# Fitting a minibinder to a DjlA domain protein

An arginine on one helix of the target meets three charged binder side chains at once, two acids and a lysine, a short way from a patch of phenylalanine, methionine and valine. The target is a co-chaperone DjlA N-terminal domain-containing protein, and its partner is a helical minibinder of 77 residues. All structures and binding outcomes here are computed predictions; none has been measured.

Target: MPTPHEALIYLMVITSASDRDMTDVELARIGEVVRSWPVFEDFNHDRLVGVAQDCQKRLHEKDGLEGVLAEVAEVLPERLRDTAYAAAFEVAAVDLEMRMEEVRVLQLIRRQLDLDTLTVAAIGRAAKARLRTLT

Starting binder: SIEEKFKQYAEGPKKIETEEDLKDNFTILYILYLMAESADSFVELVKKYLDVEEVKKIFEVGAEIEDVQELLKKLDQ

In silico complex, binder last:
Amino acid sequence: MPTPHEALIYLMVITSASDRDMTDVELARIGEVVRSWPVFEDFNHDRLVGVAQDCQKRLHEKDGLEGVLAEVAEVLPERLRDTAYAAAFEVAAVDLEMRMEEVRVLQLIRRQLDLDTLTVAAIGRAAKARLRTLT
Amino acid sequence: SIEEKFKQYAEGPKKIETEEDLKDNFTILYILYLMAESADSFVELVKKYLDVEEVKKIFEVGAEIEDVQELLKKLDQ
């Protein structure tokens, strides 16, 4: 069973892999979340690559995606479920042009974590506001 | 494999039979709204990736997000 930190990282890895290959930009965004978000304050970020590799191994197992999502839902405190969706959305919205695979993964995360529509709309809208550039 | 499962999820909208289906479709619809740069590009994304009849169900069943409803009204005009 993953720890809550590992579960959050698992969701970001799953979202990054939704178009078959994780890009260097997507991996860098996972690292940025882990370095800067308060929920990771006590996480040793040198462990990030190893946790991501463990997730990829799990995803290759039979029913790996469904199994990982079920475990994430079991180990995450309920109060962190919206934080988890926000982390996944941050990774998926690399340049505000998401692939449909990433959109579908976010929909699956909403369903697995039992988030309401107001919550996922607010997170997406806030992420769009934060990710804008001046140009 | 992972890629095969994600490809399944990219292939189109699901019919709305339950409240969870409604929320799933709404989640996708709202993300398309966020991606769109204009009403015309939103309409193009909806027609490409969703079923217009299922989107109309969201509007008619009472998905009450005003920005989404306004854009869906443009779809019907």

The binder's second helix lays Glu20, Lys23 and Asp24 against that arginine, target Arg110, and puts Ile31 into the hydrophobic patch. Its first helix reaches toward target Leu59 and Leu65. Each mutant is made from the best design so far, the parent, and compared with it.

## 1. Glu3Ile and Lys23Asp

Binder Glu3 grazes target Arg20, while Lys23 rests against target Thr117 and, despite their shared charge, Arg110. Replacing both brings a large predicted loss. An acid beside an arginine sounds attractive, but the mutant cannot be placed reliably, so no contacts explain the result.

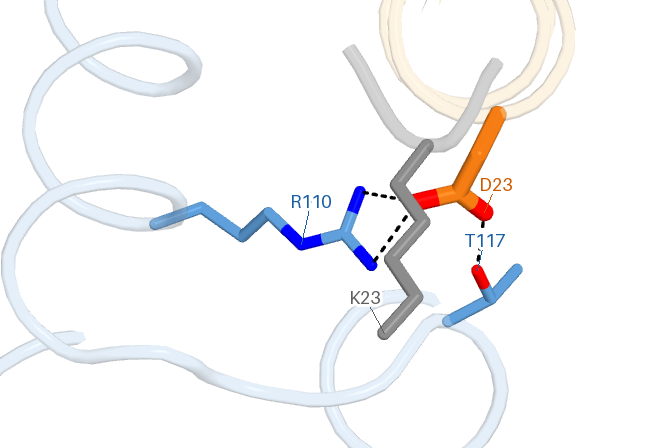
Lys23Asp beside target Arg110 and Thr117, with the old side chain gray, the new one orange and target residues blue. Here and below, any dashes link polar atoms that lie close in one sampled model; the text goes by what most predictions agree on, which may be fewer bonds.

## 2. Met35Phe and Gly62Ala

Met35, ending the second helix, touches target Met98; Gly62, in the fourth, has no lasting partner. Predicted binding is about level, and the parent stays. The ring reaches target Phe89, Ala93 and Leu96 as well as Met98, but this wider coverage brings the pair no evident benefit.

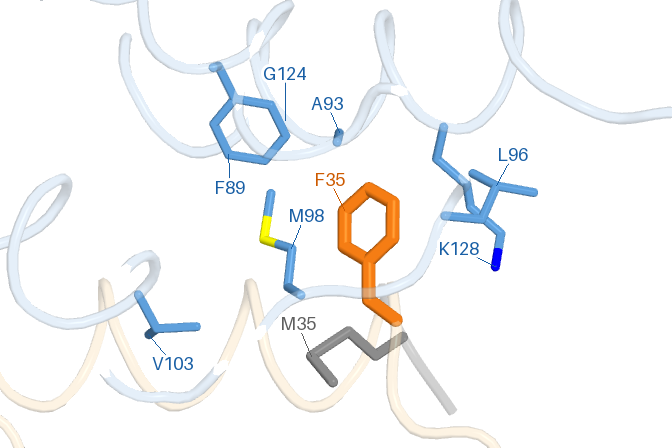
Met35Phe among target Phe89, Ala93, Leu96 and Met98.

## 3. Ile2Gln and Lys5Gln

In the first helix, Ile2 touches target Leu59, and Lys5 lies on target Leu65 while pairing with Glu66. The mutant is expected to bind much like the parent and is set aside. Gln2 keeps its neighbour, and Gln5 hydrogen-bonds to the target backbone at Leu59, Gly64 and Leu65, perhaps offsetting the lost salt bridge.

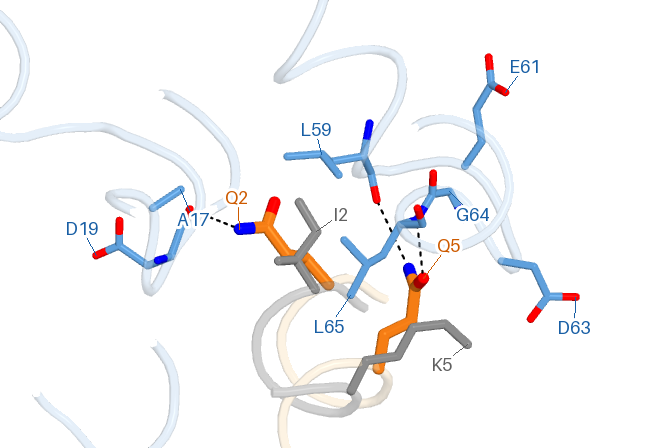
Ile2Gln and Lys5Gln near target Leu59, Asp63, Gly64 and Leu65.

## 4. Lys5His and Met35Phe

These changes replace the lysine paired with target Glu66 and the methionine on target Met98. The result is a predicted gain, and the mutant becomes the parent. His5 keeps only target Leu65, while Phe35 spans target Phe89, Ala93, Leu96, Met98 and Lys128. A ring plausibly suits that largely nonpolar surface, but it gave no advantage in mutant 2, so the credit belongs to the pair.

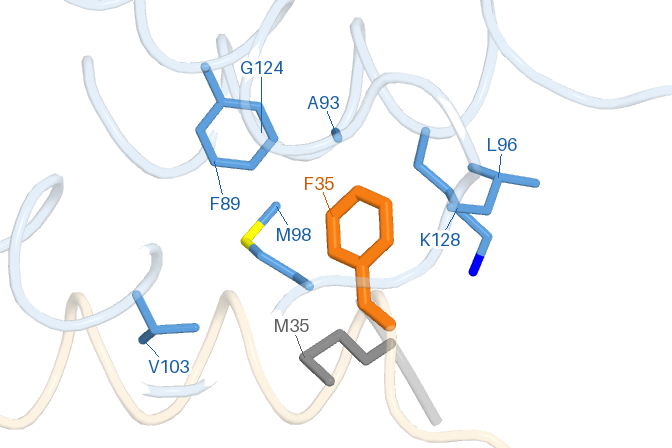
Met35Phe with target Phe89, Ala93, Leu96, Met98 and Lys128.

## 5. His5Lys and Ile31Val

His5 touches target Leu65, and Ile31 sits among target Phe89, Met98, Val103 and Leu106. This mutant is expected to be a weaker binder. Lys5 finds no stable partner, and the shorter Val31 no longer reaches Leu106. An underfilled patch is a likely contributor, though the changes are not separated.

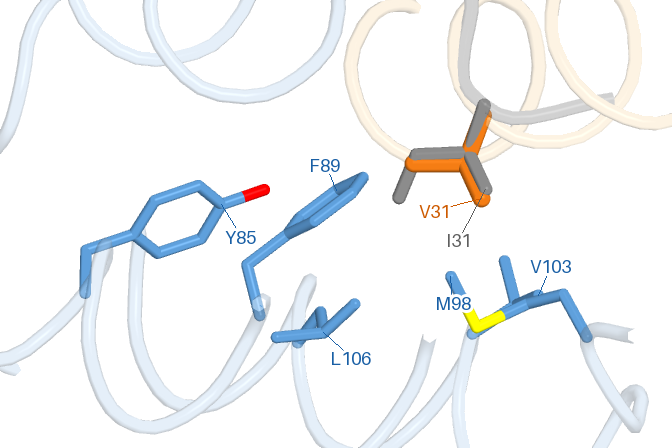
Ile31Val facing target Phe89, Met98, Val103 and Leu106.

## 6. Ala10Asp and Lys23Trp

Ala10 brushes target Glu101 and Arg104, and Lys23 lies along target Arg110 and Thr117. A large predicted loss follows, with no dependable model of the complex. The aspartate might repel Glu101, or the tryptophan might be too bulky, but both ideas are conjecture.

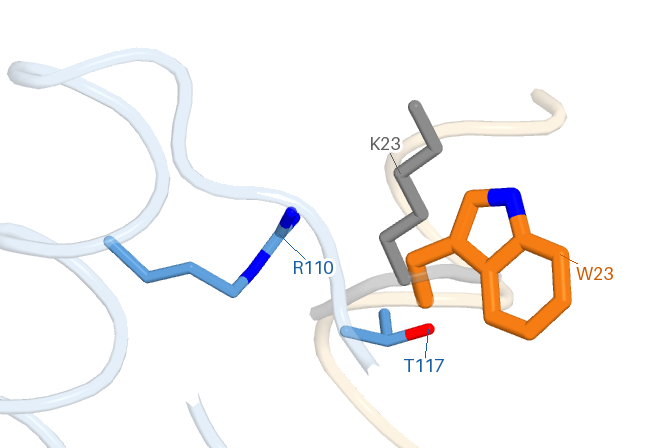
Lys23Trp beside target Arg110 and Thr117.

## 7. Glu3Gln and Thr27Gln

Glu3 sits against another acid, target Asp19, and Thr27, midway along the second helix, touches target Gln107. Predicted binding hardly moves, so the parent is kept. Gln3 hydrogen-bonds to target Asp21 and the Arg20 backbone, and Gln27 to target Tyr85, Arg110 and the Leu106 backbone. Binder Lys23, Phe26 and Ile28 each give up some packing, which may cancel the benefit.

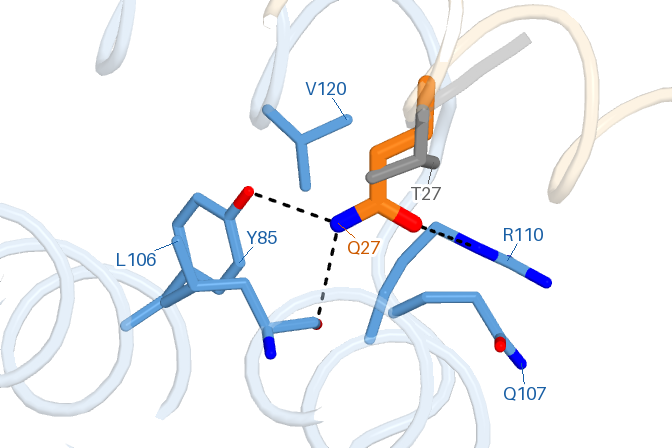
Thr27Gln among target Tyr85, Leu106, Gln107 and Arg110.

## 8. Glu20Tyr and Lys23Arg

Glu20 forms a salt bridge with target Arg110, which Lys23 also leans on. The mutant is expected to be a much weaker binder. Arg23 pairs with target Asp114, but Tyr20 holds nothing, and the binder shifts, its first helix losing packing on target Leu59, Leu65 and Val105. The original bridge may help keep the binder in register.

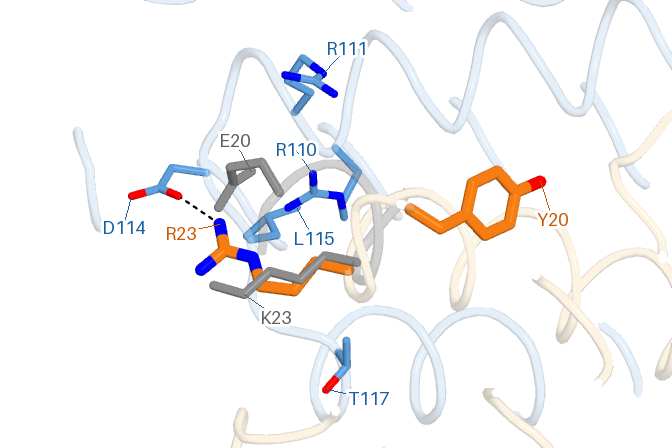
Glu20Tyr and Lys23Arg near target Arg110, Asp114 and Thr117.

## 9. Ala10Leu and Lys23Phe

Ala10 only skims target Glu101 and Arg104, while Lys23 contacts target Arg110 and Thr117. Larger hydrophobic residues at both give a predicted loss. Leu10 meets target Met100 and Glu101, and Phe23 keeps the lysine's neighbours, so the contacts offer no clear cause.

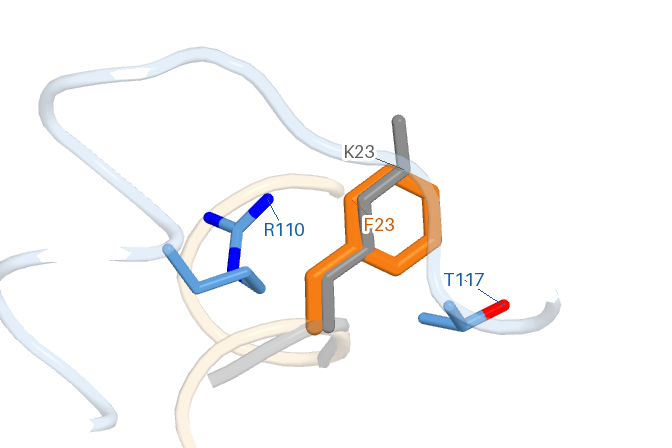
Lys23Phe against target Arg110 and Thr117.

## 10. Glu3Ile and Phe6Tyr

Glu3 adjoins target Asp19, and Phe6 nestles among target Ala17, Ser18, Leu65, Glu101 and Val105. The prediction is essentially unchanged, and neither change is kept. Ile3 just reaches Ala17, and Tyr6 retains only Leu65, suggesting that this stretch of packing contributes little.

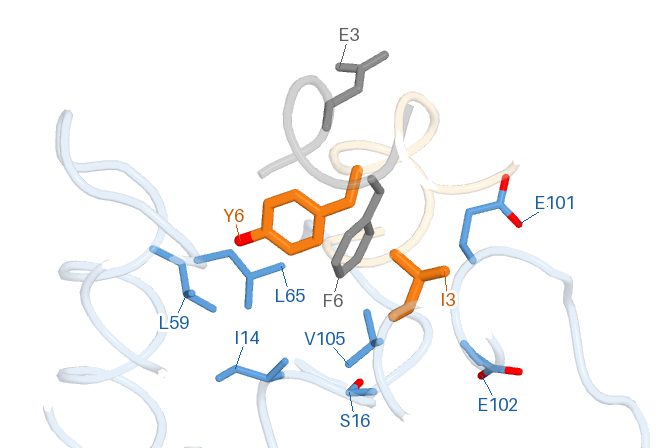
Phe6Tyr and Glu3Ile with target Leu59, Leu65, Glu101 and Val105.

## 11. Glu20Gln and Phe35Val

At opposite ends of the second helix, Glu20 pairs with target Arg110 and Phe35 covers the patch around target Met98. The predicted loss is large, and no trustworthy placement emerges. Removing a charge and a ring together may loosen both ends of the helix.

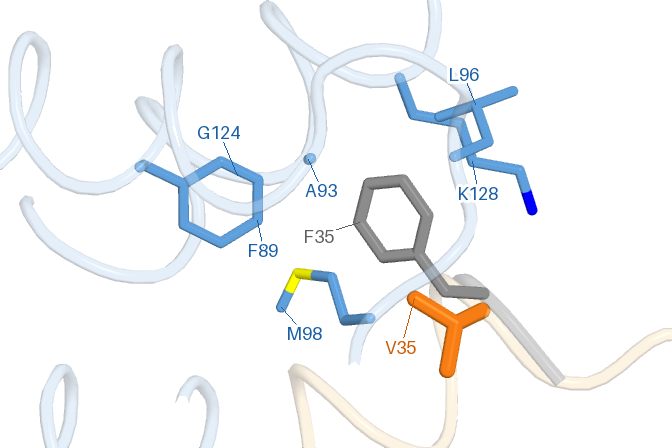
Phe35Val near target Phe89, Ala93, Leu96 and Met98.

## 12. His5Lys and Pro13Gln

His5 rests on target Leu65; Pro13, in the loop after the first helix, makes no persistent contact. This pair yields a large predicted gain and becomes the parent. The binder shifts: Lys5 now touches target Arg99 and hydrogen-bonds to the Met98 backbone, while binder Gln8 engages target Met100 and Arg104. Gln13 has no steady partner. Since Lys5 was present at the start, removing the proline may be what lets the first helix resettle, although that change is never tested alone.

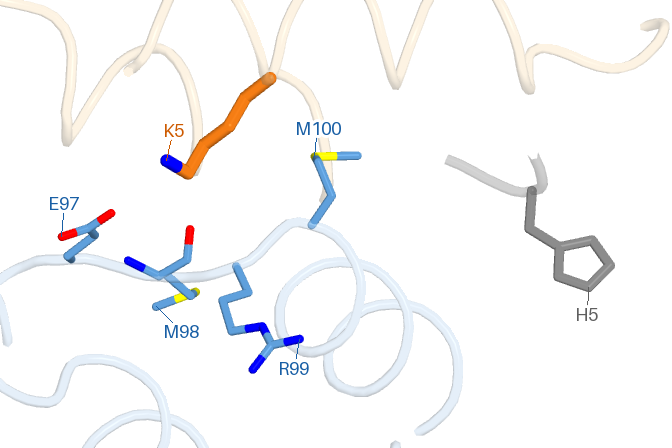
His5Lys near target Glu97, Met98, Arg99 and Met100, with the old binder laid onto the new pose.

## 13. Thr27His and Glu64Ser

Thr27 now touches target Gln107 and Arg110, and loop residue Glu64 grazes target Leu118. A much weaker binder is expected. His27 hydrogen-bonds to target Tyr85 and adds Leu106 and Val120, while Ser64 is free. Backbone hydrogen bonds from binder Gln8 to target Arg104 and binder Val61 to target Thr117 disappear, so fitting the ring may disturb the wider interface.

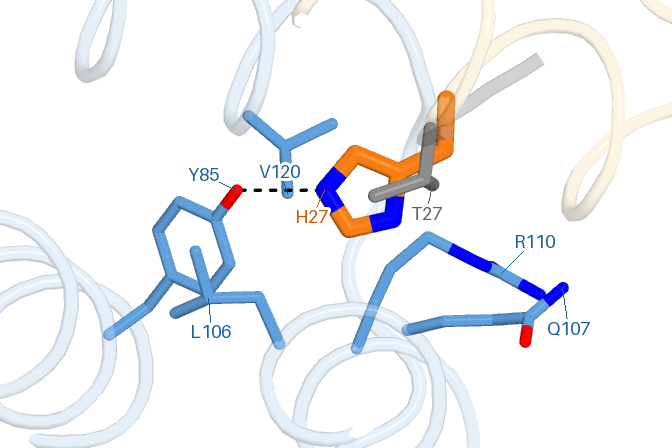
Thr27His among target Tyr85, Leu106, Gln107, Arg110 and Val120.

## 14. Asp21Trp and Ile31Leu

Asp21 pairs with target Arg111, and Ile31 fills the hydrophobic patch. Together the changes cause a large predicted loss. Trp21 gives up the salt bridge without finding a partner, and Leu31 keeps target Phe89 and Val103 but loses Met98 and Leu106. Either could account for the damage.

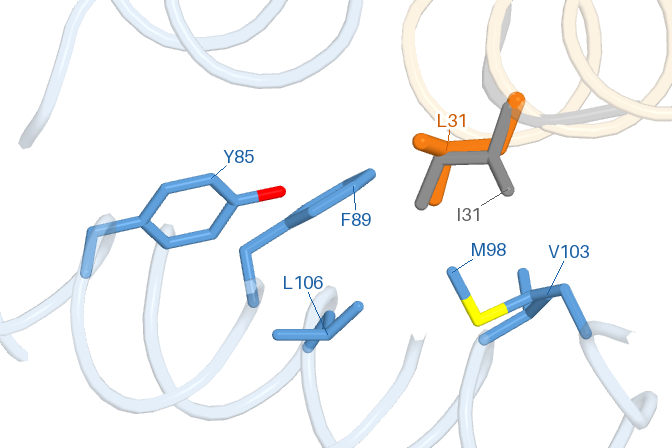
Ile31Leu facing target Phe89, Met98, Val103 and Leu106.

## 15. Lys5Leu and Val61Ile

Lys5 bonds to the backbone of target Met98, and Val61 makes a backbone hydrogen bond with target Thr117. There is no appreciable predicted gain or loss, and the parent stands. Both bonds go, but Ile61 still touches Thr117 and Leu5 lies along target Met98, Arg99 and Met100, so packing probably compensates.

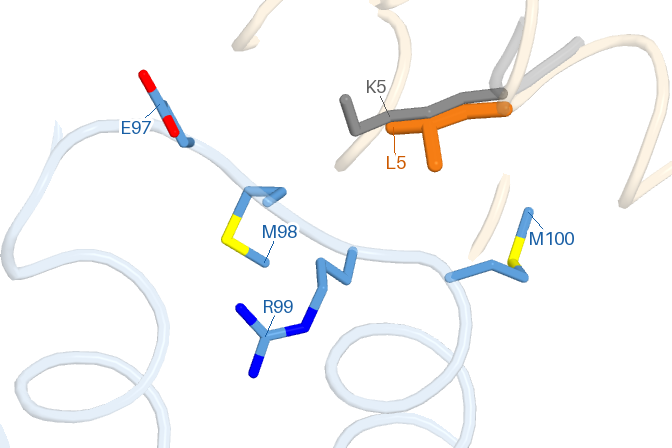
Lys5Leu alongside target Met98, Arg99 and Met100.

## 16. Leu32Val and Glu64Met

Leu32 has only glancing contact with target Met100, as does Glu64 with target Leu118. Expected binding stays about the same, as does the parent. Val32 still skims Met100, and Met64 brushes target Thr117 and Leu118; both positions look peripheral.

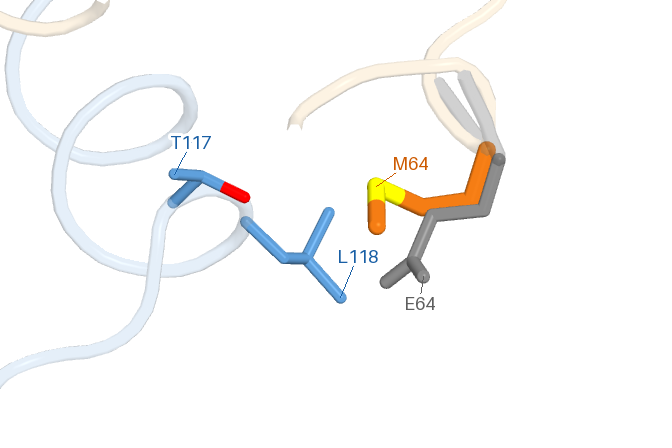
Glu64Met near target Thr117 and Leu118.

## 17. Tyr9Gly and Ile31Gln

Tyr9 leans on target Met100, and Ile31 on target Phe89, Met98, Val103 and Leu106. This one is expected to be a far weaker binder. Gly9 scarcely reaches the target, and Gln31 hydrogen-bonds to target Tyr85 but loses Met98. Burying an amide is probably costly, and glycine may also destabilize the first helix.

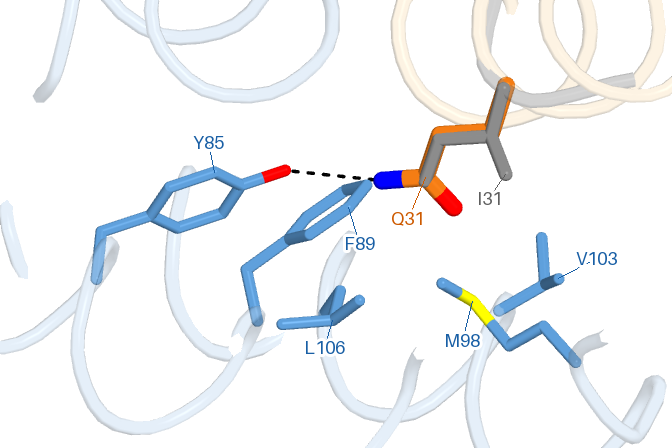
Ile31Gln with target Tyr85, Phe89, Met98, Val103 and Leu106.

## 18. Ile31Leu and Ala36Ile

Ile31, in the same patch, is changed along with Ala36, a loop residue at the fringe of target Lys128. The outcome is a predicted loss. Ile36 makes no lasting contact, and Leu31 again misses target Met98, suggesting that the patch favors isoleucine's branching as well as its size.

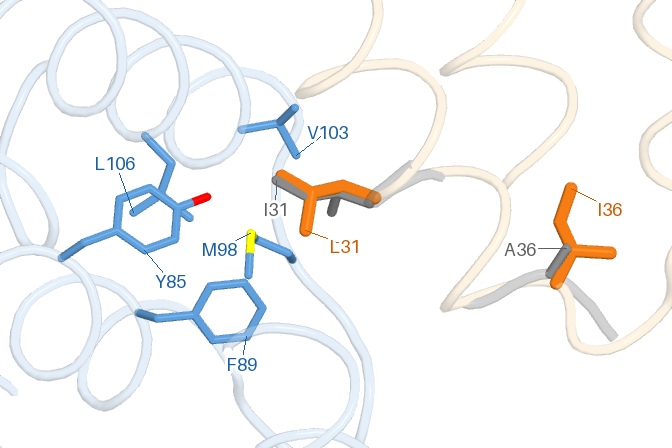
Ile31Leu and Ala36Ile, with target Phe89, Met98, Val103 and Leu106.

## 19. Thr27Phe and Ile28Thr

Thr27 contacts target Gln107 and Arg110, and Ile28 spans target Val103 and Gln107. A large loss is predicted. Phe27 lies against target Arg110, Thr117 and Val120, Thr28 keeps only Val103, and binder Lys5 and Gln8 lose their hydrogen bonds. As with histidine, a ring at 27 may unseat the binder, though the change at 28 could matter too.

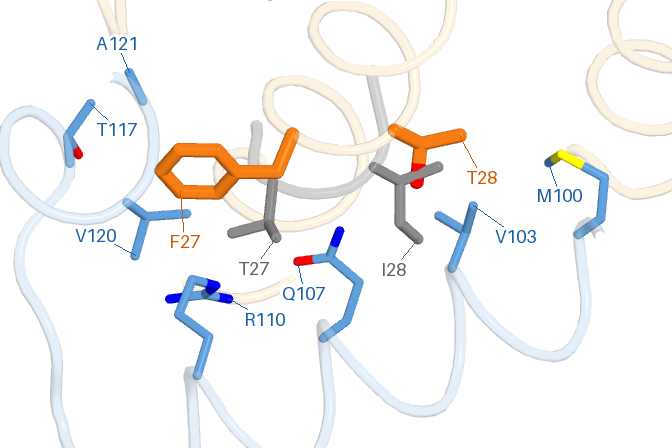
Thr27Phe and Ile28Thr near target Val103, Gln107, Arg110, Thr117 and Val120.

## What the predictions favor

The best design is mutant 12, expected to be a much stronger binder than the start. With position 5 back to lysine, it differs only by Pro13Gln and Met35Phe.

Final binder: SIEEKFKQYAEGQKKIETEEDLKDNFTILYILYLFAESADSFVELVKKYLDVEEVKKIFEVGAEIEDVQELLKKLDQ

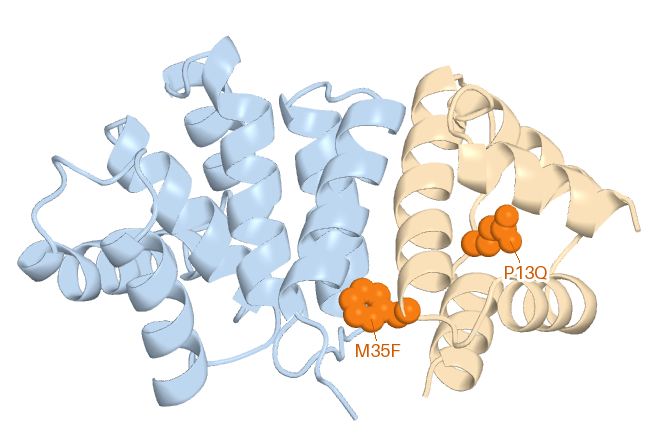
The final complex, with the target pale blue, the binder pale orange and the side chains changed by Pro13Gln and Met35Phe as orange spheres.

Because changes came in pairs, preferences at single positions are inferences. The predictions favor an interface carried by the binder's second helix, with acids at 20, 21 and 24 facing target Arg110 and Arg111. Farther along, they favor hydrophobic side chains: Ile28 on target Val103, Ile31 among target Phe89, Met98 and Leu106, and Phe35 over target Leu96 and Met98. Binder Tyr30 and Leu34 cover the target helix around Arg125. The first helix does best beside target Met98 to Met100, with lysine or leucine at 5 and glutamine in the following loop.

Position 27 accepts threonine or glutamine, and position 23 is best left as lysine. The predictions argue against rings at 27, replacing Ile31 even with a close relative, and giving up the acids that meet the target's arginines.